Mutating a nanobody against a Terriglobales thioredoxin family protein

The target is a thioredoxin family protein from Terriglobales: MKHLSTFASLALALTLTAIPTFRAQAQAPGRRHIYSETANPVADVNAAIAKAKAEHKRVLIDAGGDWCGDCQVLDIYFRQQPNEALLDKNFVVVHIYTDSELGVNKAAAAKYGIPINKGVPALSVLDGNGKIIHSQQTGEFNDMRHMDSPSVTEFLNHWKG

The starting nanobody, numbered sequentially like the target, is: EVQLVESGGGLVQTGGSLRLSCTASGSISSFYLMGWYRQVPGTQYELVAGIFDNGRTFYEDSVKGRFTISRDNAKNTLYLQMNSLKPEDTGMYYCAGWYLGSPDSSWGQGTQVTVSS

A model of the two together, with the target as the first chain:
């Protein structure tokens, strides 16, 4: 006498379904384009030095990126009066791109006295011979919540020569 | 990740007013900087107004005196009051937020503003 009871063994198969969680990341809209990711920073600075010499101006170097909120704010202040007029009259402005890890063009920026690793936007001022006259050392421009357009005006007036 | 949703866009006549709202899925106090971008057709995106975590504000010259940005951390909402609207203010308006010490930013999907002459 043999009772055939087929108990189906409940195999607990944890099927790891790798559900591809496509997280629909909201694509950031385009930012105002300020910094060229593809420009050659040394070539741009050399051209700016030659132009500054010919026009009796200084070179203002601004290192940062379009991704940088404080960089976007600085650009707004640069485009306000009297800052825009001061820039046009007294400076040749050069934008040096760096990435969010602060690694891209770091060596080129350091050549012109801009320690990108202390934060962005980072500024340096050169004369018409390419001599570093001013180099940002304290990161004051990467804290734009404590800067306003008149503070930028004071900086420009100080370094315009 | 905090998600941002804009509302309050629409059609308005020249000289009219609109109030845009940006509601966050979480605390907006984590943002170092919040702002409103717009894209006017045929132009690049502009940051037209912003507000820092300490309450300091800034504006593009084209909107200064007409637009007022504010934030309500208790309601997790950013506002843009737009007065004296002009046809050139027509565009898609986006709320954005930046985190302190991070390259990451949060963006909304946008709300359309149309100013008829």
């Amino acid at each position: 006498m043999k009772h055939l009871s087929t108990f189906a063994s409940l195999a607990l198969a944890l099927t790891l379904t790798a559900i591809p969680t496509f997280r629909a990341q909201a694509q950031a809209p385009g930012r105002r384009h300020i910094y060229s990711e593809t420009a050659n920073p040394v070539a741009d600075v050399n051209a700016a030095i030659a132009k500054a010499k010919a026009e009796h101006k200084r070179v203002l170097i601004d290192a940062g990126g379009d991704w940088c909120g404080d960089c976007q704010v600085l650009d707004i202040y640069f485009r306000q009066q009297p800052n825009e007029a001061l820039l046009d009259k007294n400076f040749v402005v050069v934008h040096i791109y760096t990435d969010s890890e602060l690694g891209v063009n770091k060596a080129a920026a350091a050549k012109y006295g801009i320690p990108i690793n202390k934060g962005v936007p980072a500024l340096s001022v050169l004369d018409g011979n390419g001599k570093i006259i001013h180099s940002q050392q304290t990161g004051e421009f990467n804290d734009m919540r404590h800067m306003d357009s008149p503070s930028v005006t004071e900086f420009l007036n100080h370094w315009k020569g | 990740e905090v998600q941002l949703v804009e509302s309050g866009g629409g059609l308005v006549q020249t000289g009219g007013s609109l109030r845009l709202s940006c509601t966050a899925s979480g605390s907006i106090s984590s943002f170092y900087l919040m702002g409103w971008y717009r894209q006017v057709p045929g132009t690049q995106y502009e940051l037209v107004a912003g507000i820092f975590d300490n309450g300091r504000t800034f504006y593009e010259d084209s909107v200064k005196g007409r637009f007022t940005i504010s934030r309500d951390n208790a309601k997790n909402t950013l506002y843009l009051q737009m007065n004296s609207l002009k046809p050139e203010d027509t565009g898609m308006y986006y709320c954005a937020g930046w985190y302190l010490g991070s390259p990451d930013s949060s963006w909304g999907q946008g709300t359309q503003v149309t100013v008829s002459s």

All structures and binding outcomes described here are computed predictions rather than measurements.

What happens when the starting nanobody takes N54G and F58V? Predicted affinity rises, and this design becomes the incumbent, the best so far. In CDR2, Gly54 gives up a hydrogen bond to the backbone of target Arg145, while Val58 keeps phenylalanine's contacts with target Val73, Ile76 and Tyr77. The smaller side chain may fit this hydrophobic helix surface better, though neither mutation is tested alone.

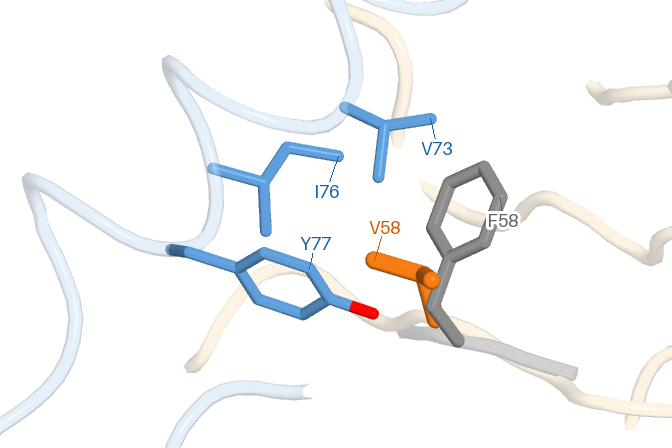
F58V beside target Val73, Ile76 and Tyr77, with the old side chain gray, the new one orange and target residues blue. Dashes in these pictures mark polar contacts in a single prediction; the text counts only contacts that most of the models share.

How does the incumbent respond to G54N with L100I? Predicted affinity rises, and both mutations are kept. Asn54 recovers its hydrogen bond to the backbone of target Arg145 and rests against that residue. In CDR3, Leu100 only grazes Arg145 and Ile100 has no lasting contact, so the restored bond is the likelier explanation.

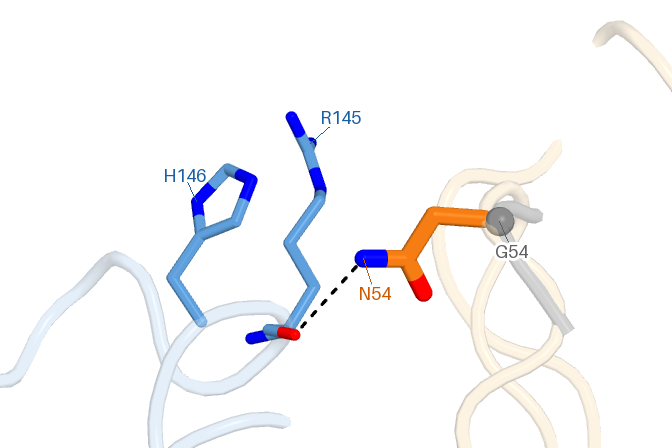
G54N with target Arg145 and His146.

What comes of D53N, N54T and R56V together in CDR2? Predicted affinity falls sharply, so the incumbent stays, as it does after any fall. The nanobody loses the salt bridges from Asp53 to target Arg145 and from Arg56 to target Asp148, along with the hydrogen bonds from Asn54 and Arg56 to the Arg145 backbone. The neutral replacements appear to dismantle a polar network around this target loop.

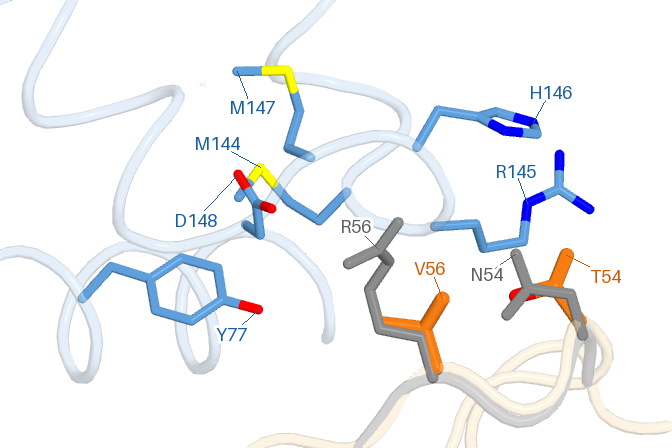
R56V and N54T near target Arg145, Met147 and Asp148.

What about D53E paired with S105L? This step lowers predicted affinity. Glu53 keeps the salt bridge to target Arg145, while Leu105 in CDR3 replaces a hydrogen bond to target Arg31 with simple packing. The cost could lie in that lost bond or in fitting a longer acid at position 53.

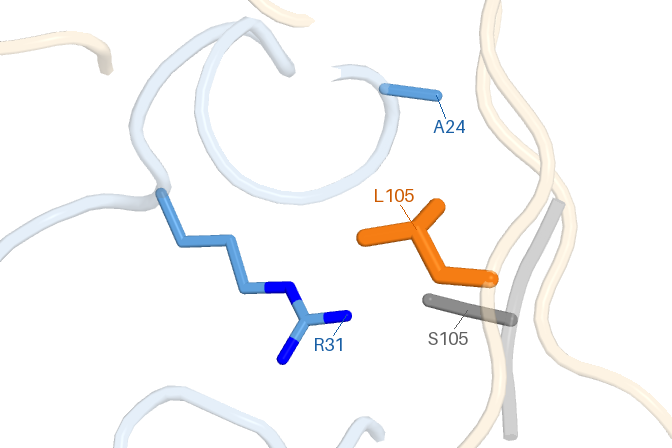
S105L with target Ala24 and Arg31.

Where do D53I and D104R lead? Predicted affinity falls. Isoleucine cannot replace aspartate's salt bridge and only brushes target Arg145. Nanobody position 104 holds no stable contact as either aspartate or arginine, which points to the missing charge pair as the probable cause.

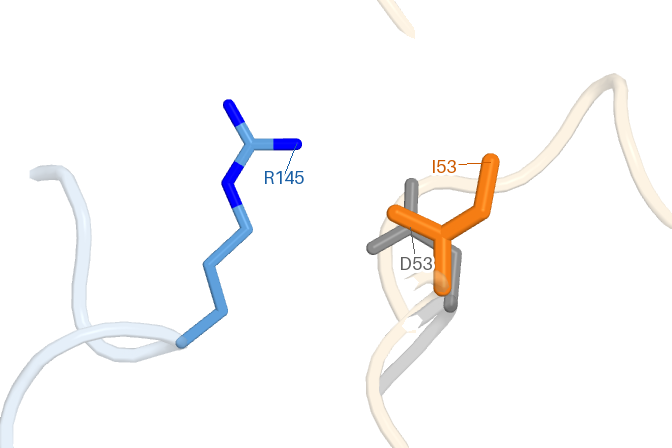
D53I beside target Arg145.

How does D53N fare alongside P103A and D104G? The result is a fall in predicted affinity. Asn53 offers target Arg145 a hydrogen bond in place of a salt bridge, and Ala103 loses proline's contacts with target Trp67 and Ser100. Gly104, like the aspartate before it, has no steady partner. The nanobody also shifts on the target, perhaps because removing proline and adding glycine loosens CDR3.

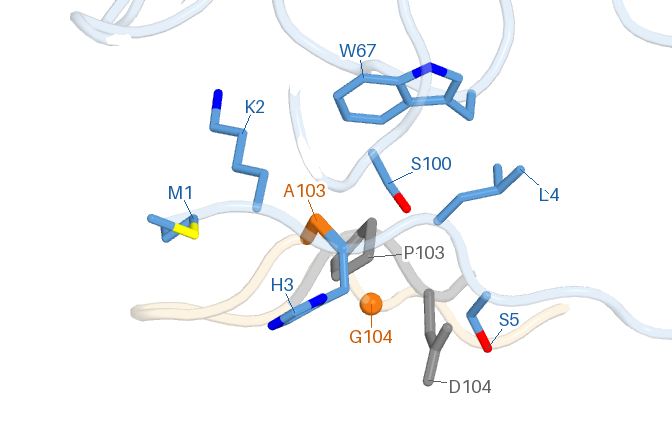
P103A and D104G with target Trp67, Ser100 and Met1 through Ser5.

What follows from N54D, R56S and P103S? Predicted affinity falls steeply. Both CDR2 replacements lose their hydrogen bonds to the backbone of target Arg145, and the short Ser56 also lets go of target Met147 and Asp148. Ser103 retains proline's partners, so the damage probably comes mainly from CDR2.

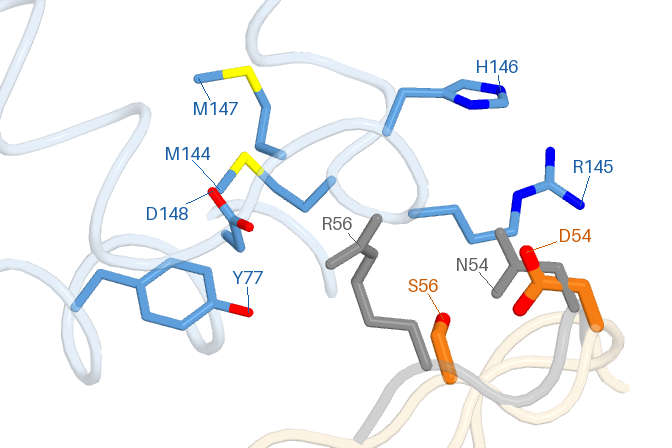
R56S and N54D near target Arg145, Met147 and Asp148.

What is the effect of T57I, V58L and P103A? Together they lower predicted affinity. Ile57 loses threonine's faint touch on target Tyr77, and Leu58 meets target Val73 and Ile76 but no longer Tyr77. Ala103 this time stays against target Trp67 and Ser100. Side-chain shape may matter at position 58, although the loss of proline could also contribute.

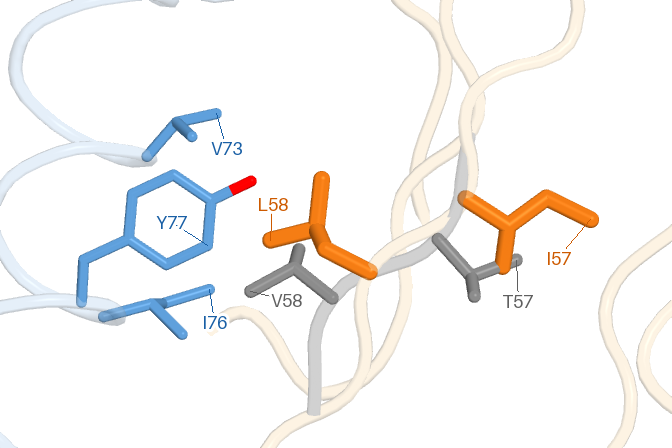
V58L and T57I with target Val73, Ile76 and Tyr77.

What do I100R, D104M and S106G do in CDR3? Predicted affinity rises, making this the new incumbent. None of the old residues has a steady contact. Arg100 now forms a salt bridge with target Asp143 and a hydrogen bond to the backbone of target Asn142, Met104 lies against target Pro29, and Gly106 remains unengaged. These gains seem to outweigh both the nearby positive charge of target Arg145 and a lost hydrogen bond from framework Tyr37 to target Gln72.

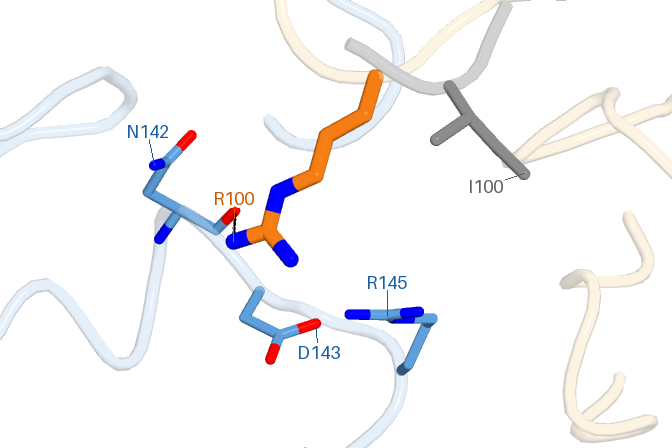
I100R among target Asn142, Asp143 and Arg145.

How does this incumbent take L33Y and Y59S? There is a large fall in predicted affinity. In CDR1, Leu33 sits against target Gly69, whereas Tyr33 meets target Val73 instead, and nanobody Asn54 loses its bond to target Arg145. In CDR2, Ser59 preserves a hydrogen bond to target Gln80, made through its own backbone. The bulky ring at position 33 is therefore the likelier problem.

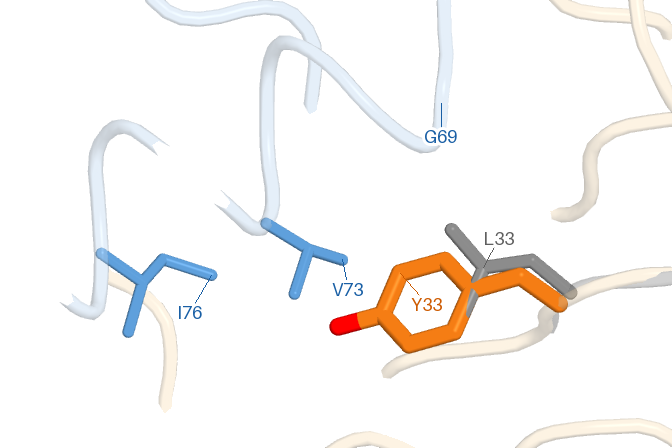
L33Y with target Gly69, Val73 and Ile76.

What do R56Y, Y59S and R100S bring? Predicted affinity falls with this step. Tyr56 finds a hydrogen bond to target Tyr77 and leans on target Asp148, but it gives up arginine's salt bridge to Asp148 and its hold on target Arg145 and Met147. Nanobody Ser100 no longer reaches target Asn142 or Asp143, while Ser59 again keeps its backbone bond to target Gln80. This target loop, with its aspartates, probably suits long, positively charged partners, though the cost of losing each arginine cannot be separated.

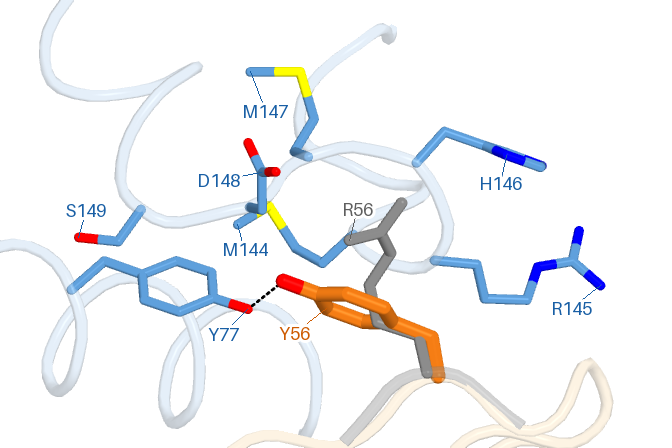
R56Y with target Tyr77, Arg145, Met147 and Asp148.

What if the step combines L33N, F52M and Y59E? Predicted affinity falls a long way. Asn33 leaves target Gly69, and Met52 in CDR2 keeps only Arg145 of phenylalanine's target partners Val73, Met144 and Arg145. Glu59 retains the backbone bond, but the nanobody shifts and its Tyr32 loses hold of target Asp70 and Arg145. Leucine and a rigid aromatic ring may seat these loops in a way that the replacements cannot.

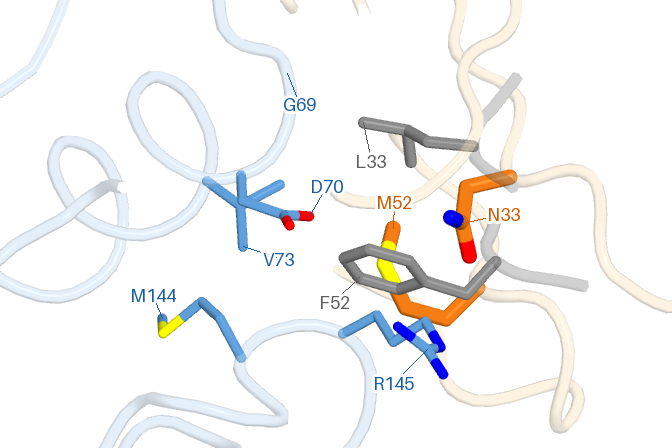
F52M and L33N near target Gly69, Val73, Met144 and Arg145.

Which way do V58F and R100G move the design? Predicted affinity falls. Phe58 touches target Val73, Ile76 and Tyr77 just as valine does, so its contacts do not explain the result. Gly100 forfeits arginine's bonds to target Asn142 and Asp143, a plausible cause, although the first step suggests that valine may also be the better fit at position 58.

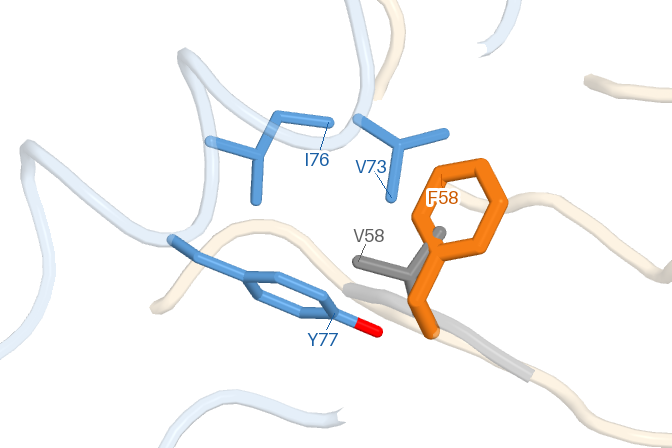
V58F beside target Val73, Ile76 and Tyr77.

How do L33E and W98H turn out? They bring a steep fall in predicted affinity. Glu33 only skims target Gly69, where leucine rests steadily. In CDR3, His98 stays against Gly69 but lacks tryptophan's hydrogen bond to the backbone of target Trp67, and nanobody Pro103 also parts from Trp67. Glycine has no side chain to pair with a charge, so this patch may prefer cover from largely nonpolar residues. Either mutation, or both, could be responsible.

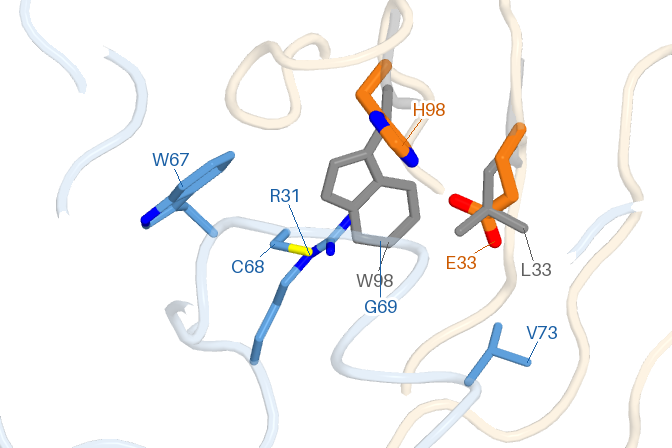
W98H and L33E near target Trp67, Cys68, Gly69 and Val73.

What happens with Y32F and P103L? Predicted affinity falls. In CDR1, Phe32 still lies against target Asp70 and Arg145, but without tyrosine's hydroxyl it loses the hydrogen bonds to target Asp70, Asp143 and the backbone of Met144. Leu103 keeps proline's contacts with target Trp67 and Ser100. The missing hydroxyl is the most direct explanation, though replacing proline may add to the cost.

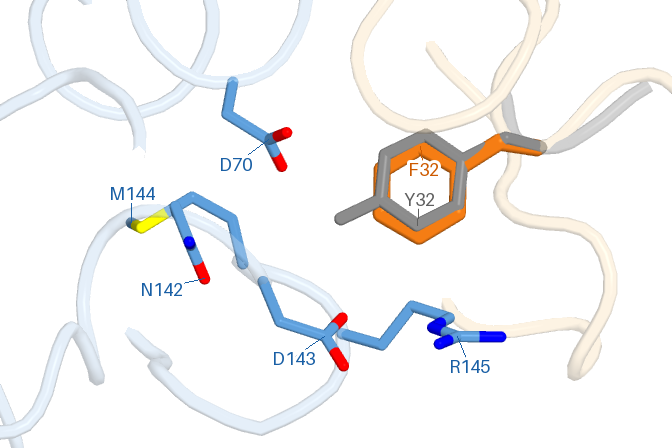
Y32F among target Asp70, Asp143, Met144 and Arg145.

The best design overall is the incumbent carrying F58V, L100R, D104M and S106G relative to the start, with Asn54 restored. Its predicted affinity is far above that of the starting nanobody, and its interface is modelled with confidence. Its sequence is: EVQLVESGGGLVQTGGSLRLSCTASGSISSFYLMGWYRQVPGTQYELVAGIFDNGRTVYEDSVKGRFTISRDNAKNTLYLQMNSLKPEDTGMYYCAGWYRGSPMSGWGQGTQVTVSS

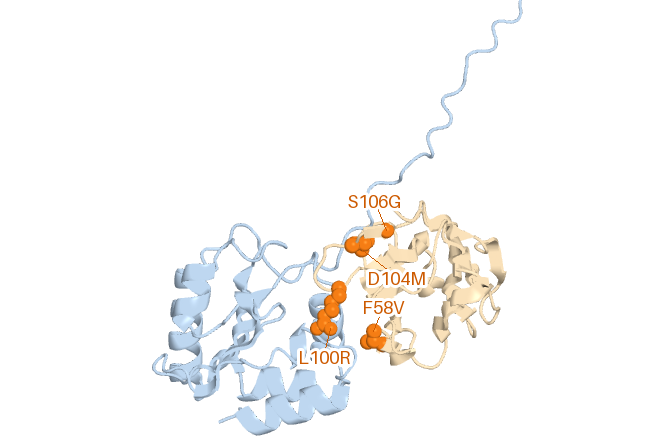
The whole final complex, with the target pale blue, the nanobody pale orange and the side chains that differ from the start as orange spheres.

What does this target want from a binder? The predictions favor a polar grip on the target stretch from Asn142 to Asp148. On the nanobody, that means Asp53 paired with target Arg145, Asn54 and Arg56 bonded to the Arg145 backbone, and the long, positive Arg56 and Arg100 reaching target Asp148 and Asp143 respectively. The hydroxyl of nanobody Tyr32 links this region to target Asp70.

Along the target helix from Gly69 to Tyr77, the predictions favor hydrophobic side chains of particular shapes: Leu33 and Trp98 over Gly69, Phe52 against Val73 and nearby Met144, and a compact Val58 on Val73, Ile76 and Tyr77. In CDR3, Pro103 rests on target Trp67, and Met104 adds a contact with target Pro29.

Because every step changes several residues, these preferences are inferences. The largest falls in predicted affinity come in steps that replace Asn54 and Arg56 together or put a bulky, polar or charged residue in place of Leu33. The predictions favor avoiding those changes above all, and also weigh against replacing Asp53 or Pro103, shortening Arg100 or removing the hydroxyl from Tyr32.